Designing a minibinder against a Bacillota oxidoreductase

A methionine on a short strand offers a binder two things at once: a greasy side chain to lean on and a backbone to pair with. It sits beside a helix on our target, an NAD(P)-dependent oxidoreductase from Bacillota, and the binder is a 73-residue miniprotein. The structures and binding changes described here are a computational model's predictions, not observations.

Target sequence: MTRKAVFIGLGNMGFPMASNLLETFGSLGVYNRSQKNGLALVEKGATMFLDVKSVAQYADLVFLCLPGPLEVAEIVDGPEGLLSNGSEGQIILDFSTVSPALSKELSRKATQKKITYIDLPVSGGGLGAQKRELSLMIGATKAEVEELNLLPYLLCVGKTFHYMGERGKGSAIKIINNYMAFATQILNGEAIAMADRLDIPLESFYDVVTTSSGNNLILSAKKQKVLSGDLSASFTVDLSMKDLELARQLCQDGKMTNFSLNQAIQFYRLAQQLGYGQKDTASVIHVIRDLGKRTSLPD

Starting binder: RKVILTNDVVDSDNIQALIDSGDDADTPAVKKLRAAWQKVEATGGNASDEQLEEFISALPKVPRFNQYRVRFR

Predicted starting complex, target first:
Amino acid sequence: MTRKAVFIGLGNMGFPMASNLLETFGSLGVYNRSQKNGLALVEKGATMFLDVKSVAQYADLVFLCLPGPLEVAEIVDGPEGLLSNGSEGQIILDFSTVSPALSKELSRKATQKKITYIDLPVSGGGLGAQKRELSLMIGATKAEVEELNLLPYLLCVGKTFHYMGERGKGSAIKIINNYMAFATQILNGEAIAMADRLDIPLESFYDVVTTSSGNNLILSAKKQKVLSGDLSASFTVDLSMKDLELARQLCQDGKMTNFSLNQAIQFYRLAQQLGYGQKDTASVIHVIRDLGKRTSLPD
Amino acid sequence: RKVILTNDVVDSDNIQALIDSGDDADTPAVKKLRAAWQKVEATGGNASDEQLEEFISALPKVPRFNQYRVRFR
Repeated sequence: MTRKAVFIGLGNMGFPMASNLLETFGSLGVYNRSQKNGLALVEKGATMFLDVKSVAQYADLVFLCLPGPLEVAEIVDGPEGLLSNGSEGQIILDFSTVSPALSKELSRKATQKKITYIDLPVSGGGLGAQKRELSLMIGATKAEVEELNLLPYLLCVGKTFHYMGERGKGSAIKIINNYMAFATQILNGEAIAMADRLDIPLESFYDVVTTSSGNNLILSAKKQKVLSGDLSASFTVDLSMKDLELARQLCQDGKMTNFSLNQAIQFYRLAQQLGYGQKDTASVIHVIRDLGKRTSLPD
Repeated sequence: RKVILTNDVVDSDNIQALIDSGDDADTPAVKKLRAAWQKVEATGGNASDEQLEEFISALPKVPRFNQYRVRFR
């Protein structure tokens, strides 16, 4: 690797991205609050850092893949963070999902220290990361990415690059996309509950709808969990709610109404109250199906 | 796997000596680090994830180790 690079955040998305960078370049620093996933990469030849300050003092290039805005703000802008301890010319590539406002503020603060911060959240899940097939929503111009010579690194994690032109627009379009996905899941759950009431076999429901204009990618993505009842998480209800709350804040800041968003928030909050917070986000389909099965109170 | 502590100056596989070389050898933090390292060393390169995590978690509790990084050989 021509740059001294460190990957921070080794969760479901970050671990496969870091693994692919390490495989391609032969070296990579890693840092994660939990040691276990870091050790797995050290077994493959990575170097584990013990704190963020030492990452900042070492790295020319830092990748972030963190669970949310609070973690990103602490790692980047905290007193022991990257901006307080980093050198001029450092580049921070943030794959995390955060608000446009936070992305813009972090970029502003970074620029004051001659450090580059770019929001570039991703879509495609952990499997997409493993296959190097993520879609990247990049808060910069194509020209800037080329001038910084970033493409060799981005090709380790994704194959589709959307250049949104300015900081915060990567974060914005990611939040919009995830709102659409999670609201669509509610629609799918209600449609399945209708099919249940009408005694339409679920396999027939999928066969018809996936070949018709009602089709959407969320149907296929969650089909096996719905058919099997396996609610173990690929992406949790709690994480869906975090993204929906970011979408709500975006609408509040923009003084926009959004009826479907508010409805989706209520369904995911209901799933959380029923104990599904750490279960797969498809649990909302289960909740909706259970409600749809009730036609009278038992005696 | 053989644990290496590295910084910008040295790579060291003599971790016991690094732990013992400071004037803080009797502090509770260094005693805990030494005990965790001795468990790892005793495995002869076959330490469990739990043993490695205990050792690695103890390192930043001793300030002179904050600049070290961990890799395997």

That methionine is the target's Met48, whose backbone hydrogen-bonds to that of binder Val70. Binder Arg69 lies against target Thr47, Phe49 and Tyr58, and binder Leu59 touches target Leu50. Along the target's helix, the binder's third helix sets Leu52, Glu53 and Ile56 against Gln35, Lys36 and Leu39. Farther on, binder Phe72 covers target Val42 and Glu43, and binder Arg1 forms a salt bridge with that glutamate.

Each step makes substitutions in the working design, the best binder so far, and is judged against it.

We begin by changing the binder with I56V, Q67E and Y68H. What follows for predicted binding is severe impairment. The model cannot place this variant with confidence. Ile56 had rested on target Gln35, Leu39 and Met48, and valine may be too short to bridge them. But Gln67, which hydrogen-bonded to target Gln57, and Tyr68, which grazed target Leu50, change too, so the blame is hard to assign.

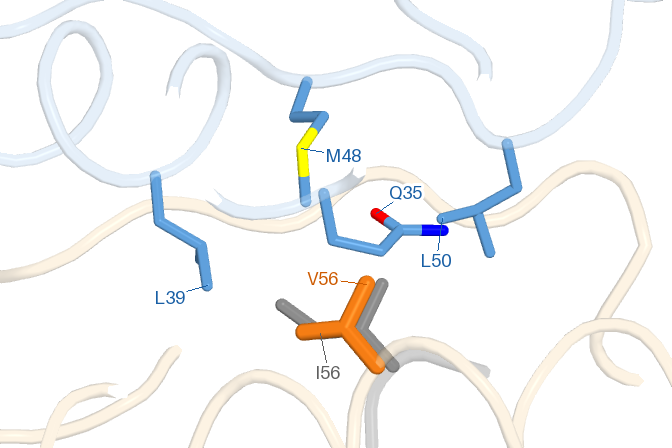
I56V near target Gln35, Leu39, Met48 and Leu50, with the old side chain gray, the new one orange and target residues blue. Dashes in these pictures mark polar contacts in a single prediction; the description keeps to bonds found in a majority of the models.

One would expect the next variant, V3P with S48T, to bind more tightly than the working design. Neither binder position, one in the first strand and one in a loop, touches the target steadily before or after. Binder Asn66 now settles against target Asp51, but any link to the substitutions is indirect. Both are carried forward.

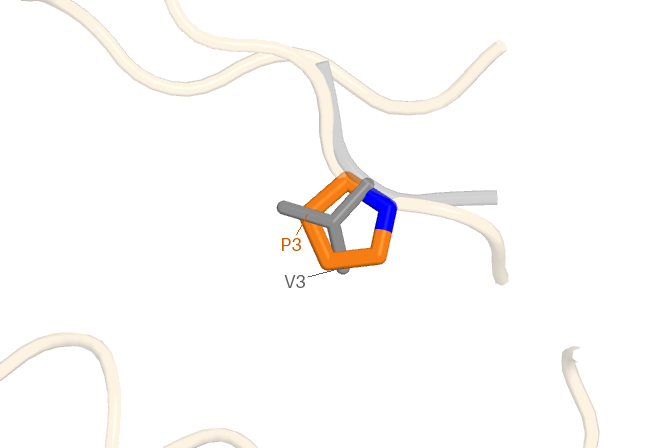
V3P, with no target residue close enough to be drawn.

Here L59N and F72M are examined. Predicted binding is greatly diminished, and no reliable pose emerges. Asparagine puts a polar group where leucine met target Leu50, while methionine replaces the flat ring over target Val42 and Glu43 with a flexible chain. Either could loosen the fit, and neither is kept.

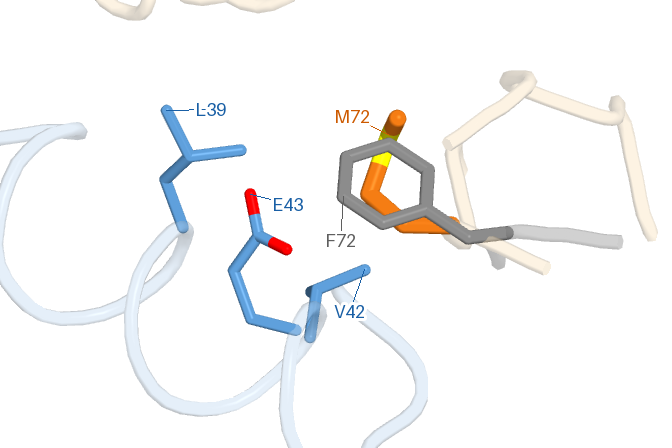
F72M laid onto the earlier design's pose, near target Leu39, Val42 and Glu43.

The computed effect of E53P, L59S and F72A is strongly detrimental. The binder's placement is again uncertain. Serine is another polar neighbor for target Leu50, and alanine removes the ring at position 72 altogether. Proline, which lacks a backbone hydrogen to donate, may also distort the helix where Glu53 met target Gln35, Lys36 and Leu39.

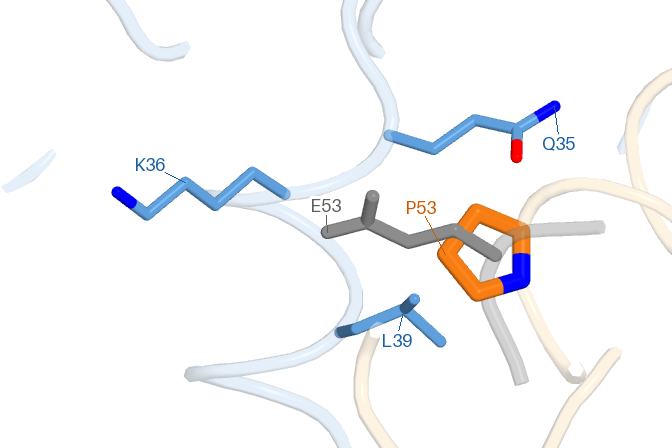
E53P near target Gln35, Lys36 and Leu39.

Next the binder receives D8H, L52F and R71L, and predicted binding falls sharply. Before the change, Asp8 skimmed target Tyr58, Leu52 leaned on target Leu39, and Arg71 lay against target Thr47. Phenylalanine might crowd the helix contact, and leucine removes a charge from the strand, but without a trustworthy pose these remain guesses.

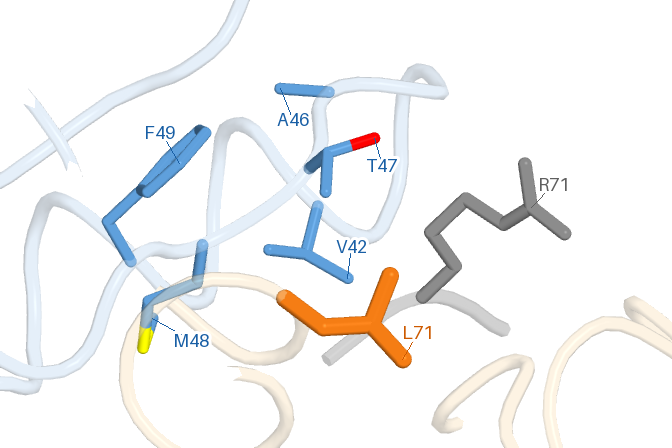
R71L laid onto the earlier design's pose, near target Val42, Ala46, Thr47, Met48 and Phe49.

The variant with L52V and E53P is expected to bind far more weakly. It finds no convincing position on the target. Both old residues touched target Leu39, so this step shortens one contact and puts proline into the helix right beside it. Proline 53 has now appeared in two large losses, which makes it a suspect, though it is never tested alone.

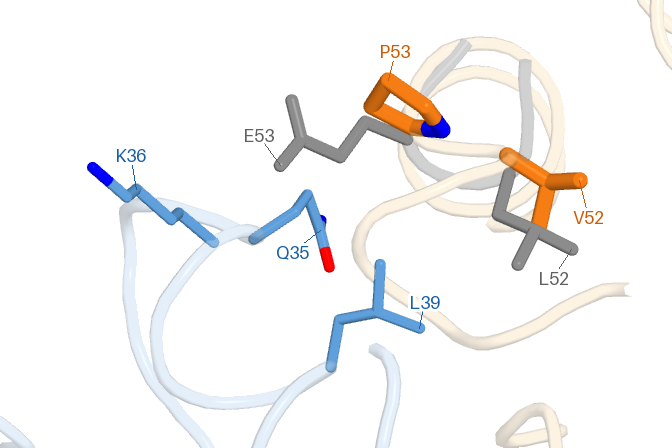
E53P and L52V laid onto the earlier design's pose, near target Gln35, Lys36 and Leu39.

Now R69K and F72Y are examined. Modelled binding is much reduced, with no dependable pose. These substitutions look mild, but lysine lacks the flat guanidinium group that may suit the target's Thr47, Phe49 and Tyr58 patch. Tyrosine adds a hydroxyl that may have no comfortable place near target Val42 and Glu43. The working design stays as it is.

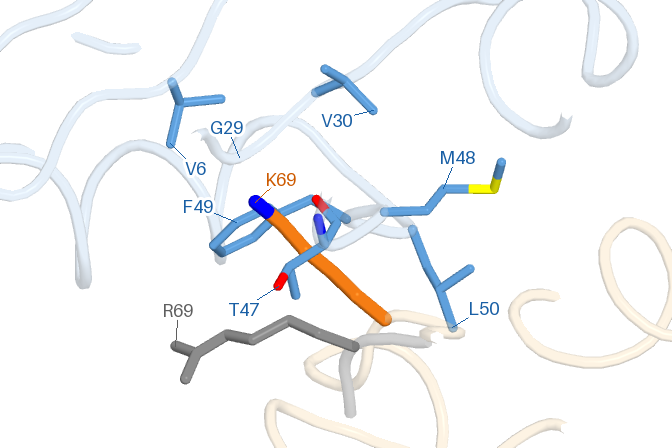
R69K laid onto the earlier design's pose, with target residues including Thr47, Met48, Phe49 and Leu50.

The predicted effect of E53Y with R71K is detrimental. Lys71 touches target Thr47 just as arginine did. Tyr53 keeps target Gln35 and Lys36 but lets go of Leu39, and it gives up a negative charge near the lysine. Those differences do not establish the cause, and the pair is dropped.

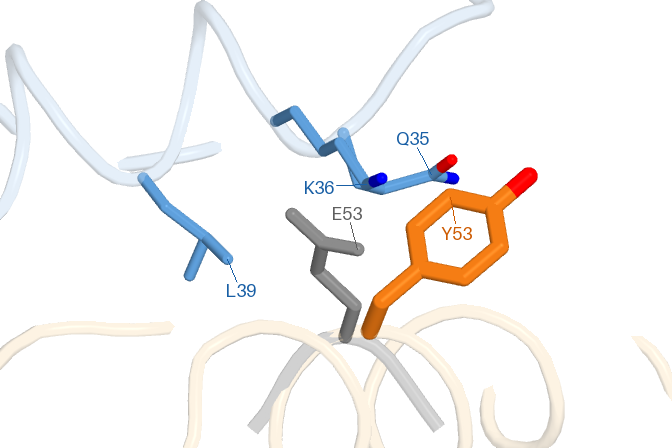
E53Y near target Gln35, Lys36 and Leu39.

The binder is then changed by E53I and P60A. What follows is a predicted enhancement. Ile53 rests on target Lys36, presumably along its hydrocarbon stem, so neither a negative charge nor contact with Leu39 appears essential at this position. Ala60 only brushes target Leu50, as proline did, but may steady the third helix. The hydrogen bond from binder Gln67 to target Gln57 also reappears. Both substitutions join the working design.

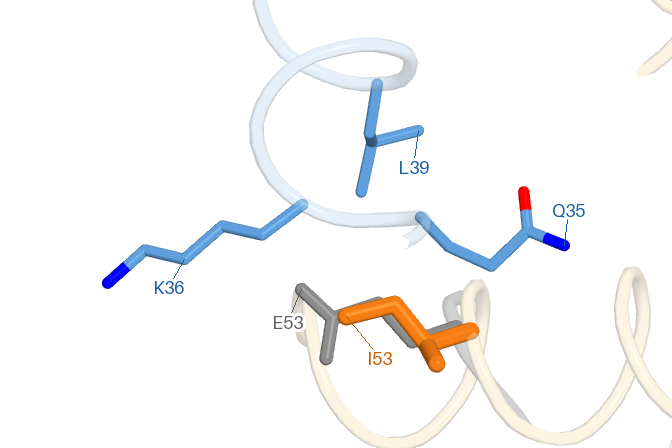
E53I near target Gln35, Lys36 and Leu39.

One would expect the S57D, N66R and V70I variant to bind more tightly than the working design. Binder Asp57 hydrogen-bonds to target Gln35, which serine hardly reached. Ile70 preserves the backbone pairing with target Met48 and adds packing against it. Arg66 makes only light contact with target Leu50, Asp51 and Ser54, though its charge complements the aspartate. Binder Gln67 loses its hydrogen bond, evidently an affordable cost, and all three substitutions are kept.

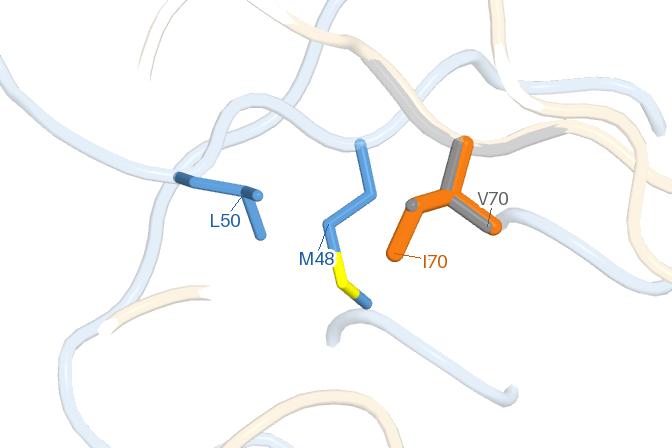
V70I near target Met48 and Leu50.

Here D49Y and A60M are examined, and predicted binding is diminished. Binder Asp49 touched target Leu39, whereas tyrosine also reaches Lys36 and hydrogen-bonds to Glu43. Met60 presses against target Leu50, and binder Ile56 picks up Leu39. Meanwhile binder Arg1 loses its packing on Glu43, and Phe72 its contact with Leu39. The larger side chains may be displacing useful neighbors, and neither is retained.

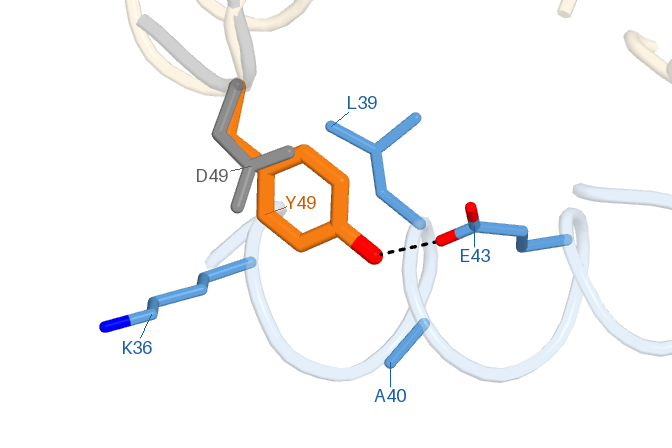
D49Y near target Lys36, Leu39, Ala40 and Glu43.

The computed effect of V30T, L59A and F65M is favorable. Binder position 30, in the second helix, has no steady target contact with either residue. Ala59 largely gives up leucine's hold on target Leu50, which Met65 grazes much as phenylalanine did. Elsewhere, binder Arg66 settles onto target Asp51, while Arg1 loses its packing on Glu43. A smaller residue at 59 may let the binder seat differently, though the contacts do not clearly explain the gain. All three go forward.

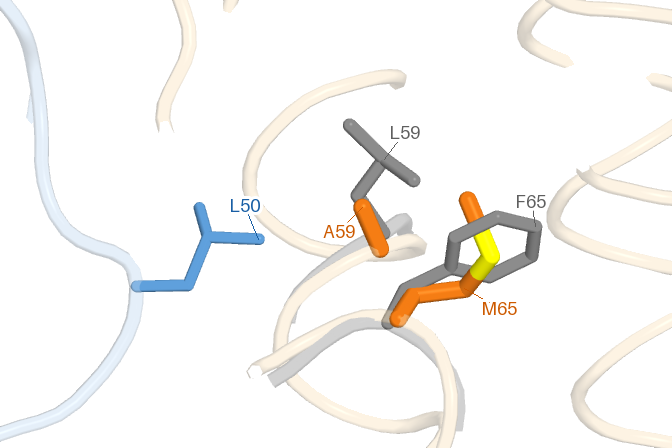
L59A and F65M near target Leu50.

The binder is next changed by R66N and I70V, both returns to starting residues. What follows for predicted binding is a large impairment. Asn66 still touches target Asp51 and even hydrogen-bonds to it, and Val70 keeps the backbone pairing with target Met48. The contacts therefore say little about the loss. Arginine's charge, isoleucine's extra carbon or both may matter, and the working design keeps them.

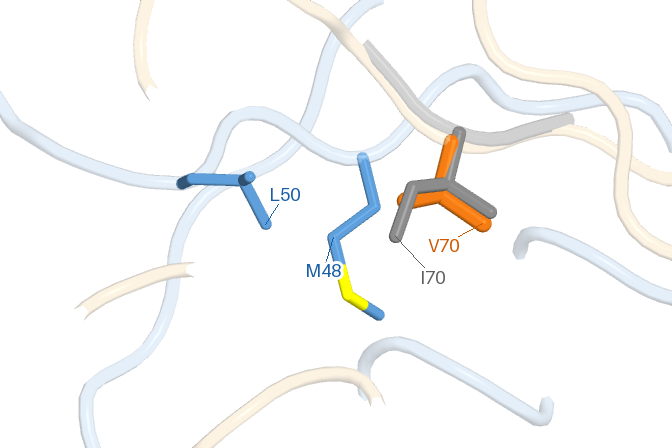
I70V near target Met48 and Leu50.

A variant carrying I56Q, R66N and I70M is expected to bind far more weakly. The model gives it no secure placement. Glutamine brings a polar group to where Ile56 met target Gln35 and Met48, asparagine again removes the charge near target Asp51, and methionine replaces a branched residue well suited to a strand. Any of these could contribute, and all are discarded.

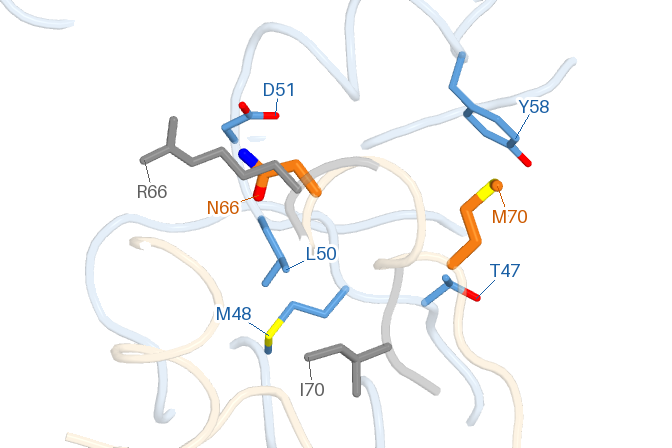
I70M and R66N laid onto the earlier design's pose, near target Thr47, Met48, Leu50, Asp51 and Tyr58.

The best design overall carries V3P, V30T, S48T, E53I, S57D, L59A, P60A, F65M, N66R and V70I. It is predicted to bind far better than the start, and its interface is modelled with confidence.

Final binder: RKPILTNDVVDSDNIQALIDSGDDADTPATKKLRAAWQKVEATGGNATDEQLIEFIDAAAKVPRMRQYRIRFR

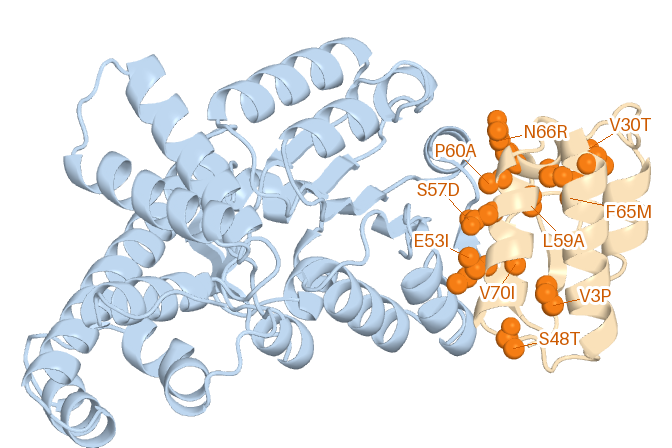
The final complex, with the target pale blue, the binder pale orange and side chains that differ from the start as orange spheres.

So what does this target want? Because substitutions came in groups, the lessons for single positions are inferences. The predictions favor a binder strand paired with target Met48, with isoleucine at binder position 70. Around it belong Arg69 against target Thr47, Phe49 and Tyr58, and Phe72 over target Leu39, Val42 and Glu43. Along the target's helix, they favor aliphatic side chains at binder positions 52, 53 and 56, with Asp57 hydrogen-bonding to target Gln35. Binder Arg1 and Arg66 supply positive charges for target Glu43 and Asp51, and alanine is enough at binder positions 59 and 60.

The predictions disfavor combinations that put proline at binder position 53 or polar residues at 56 or 59, replace Phe72, or give up Arg66 and Ile70 together. They also warn against adding bulk just to touch more of the target, since a variant can gain contacts and still be predicted to bind more weakly.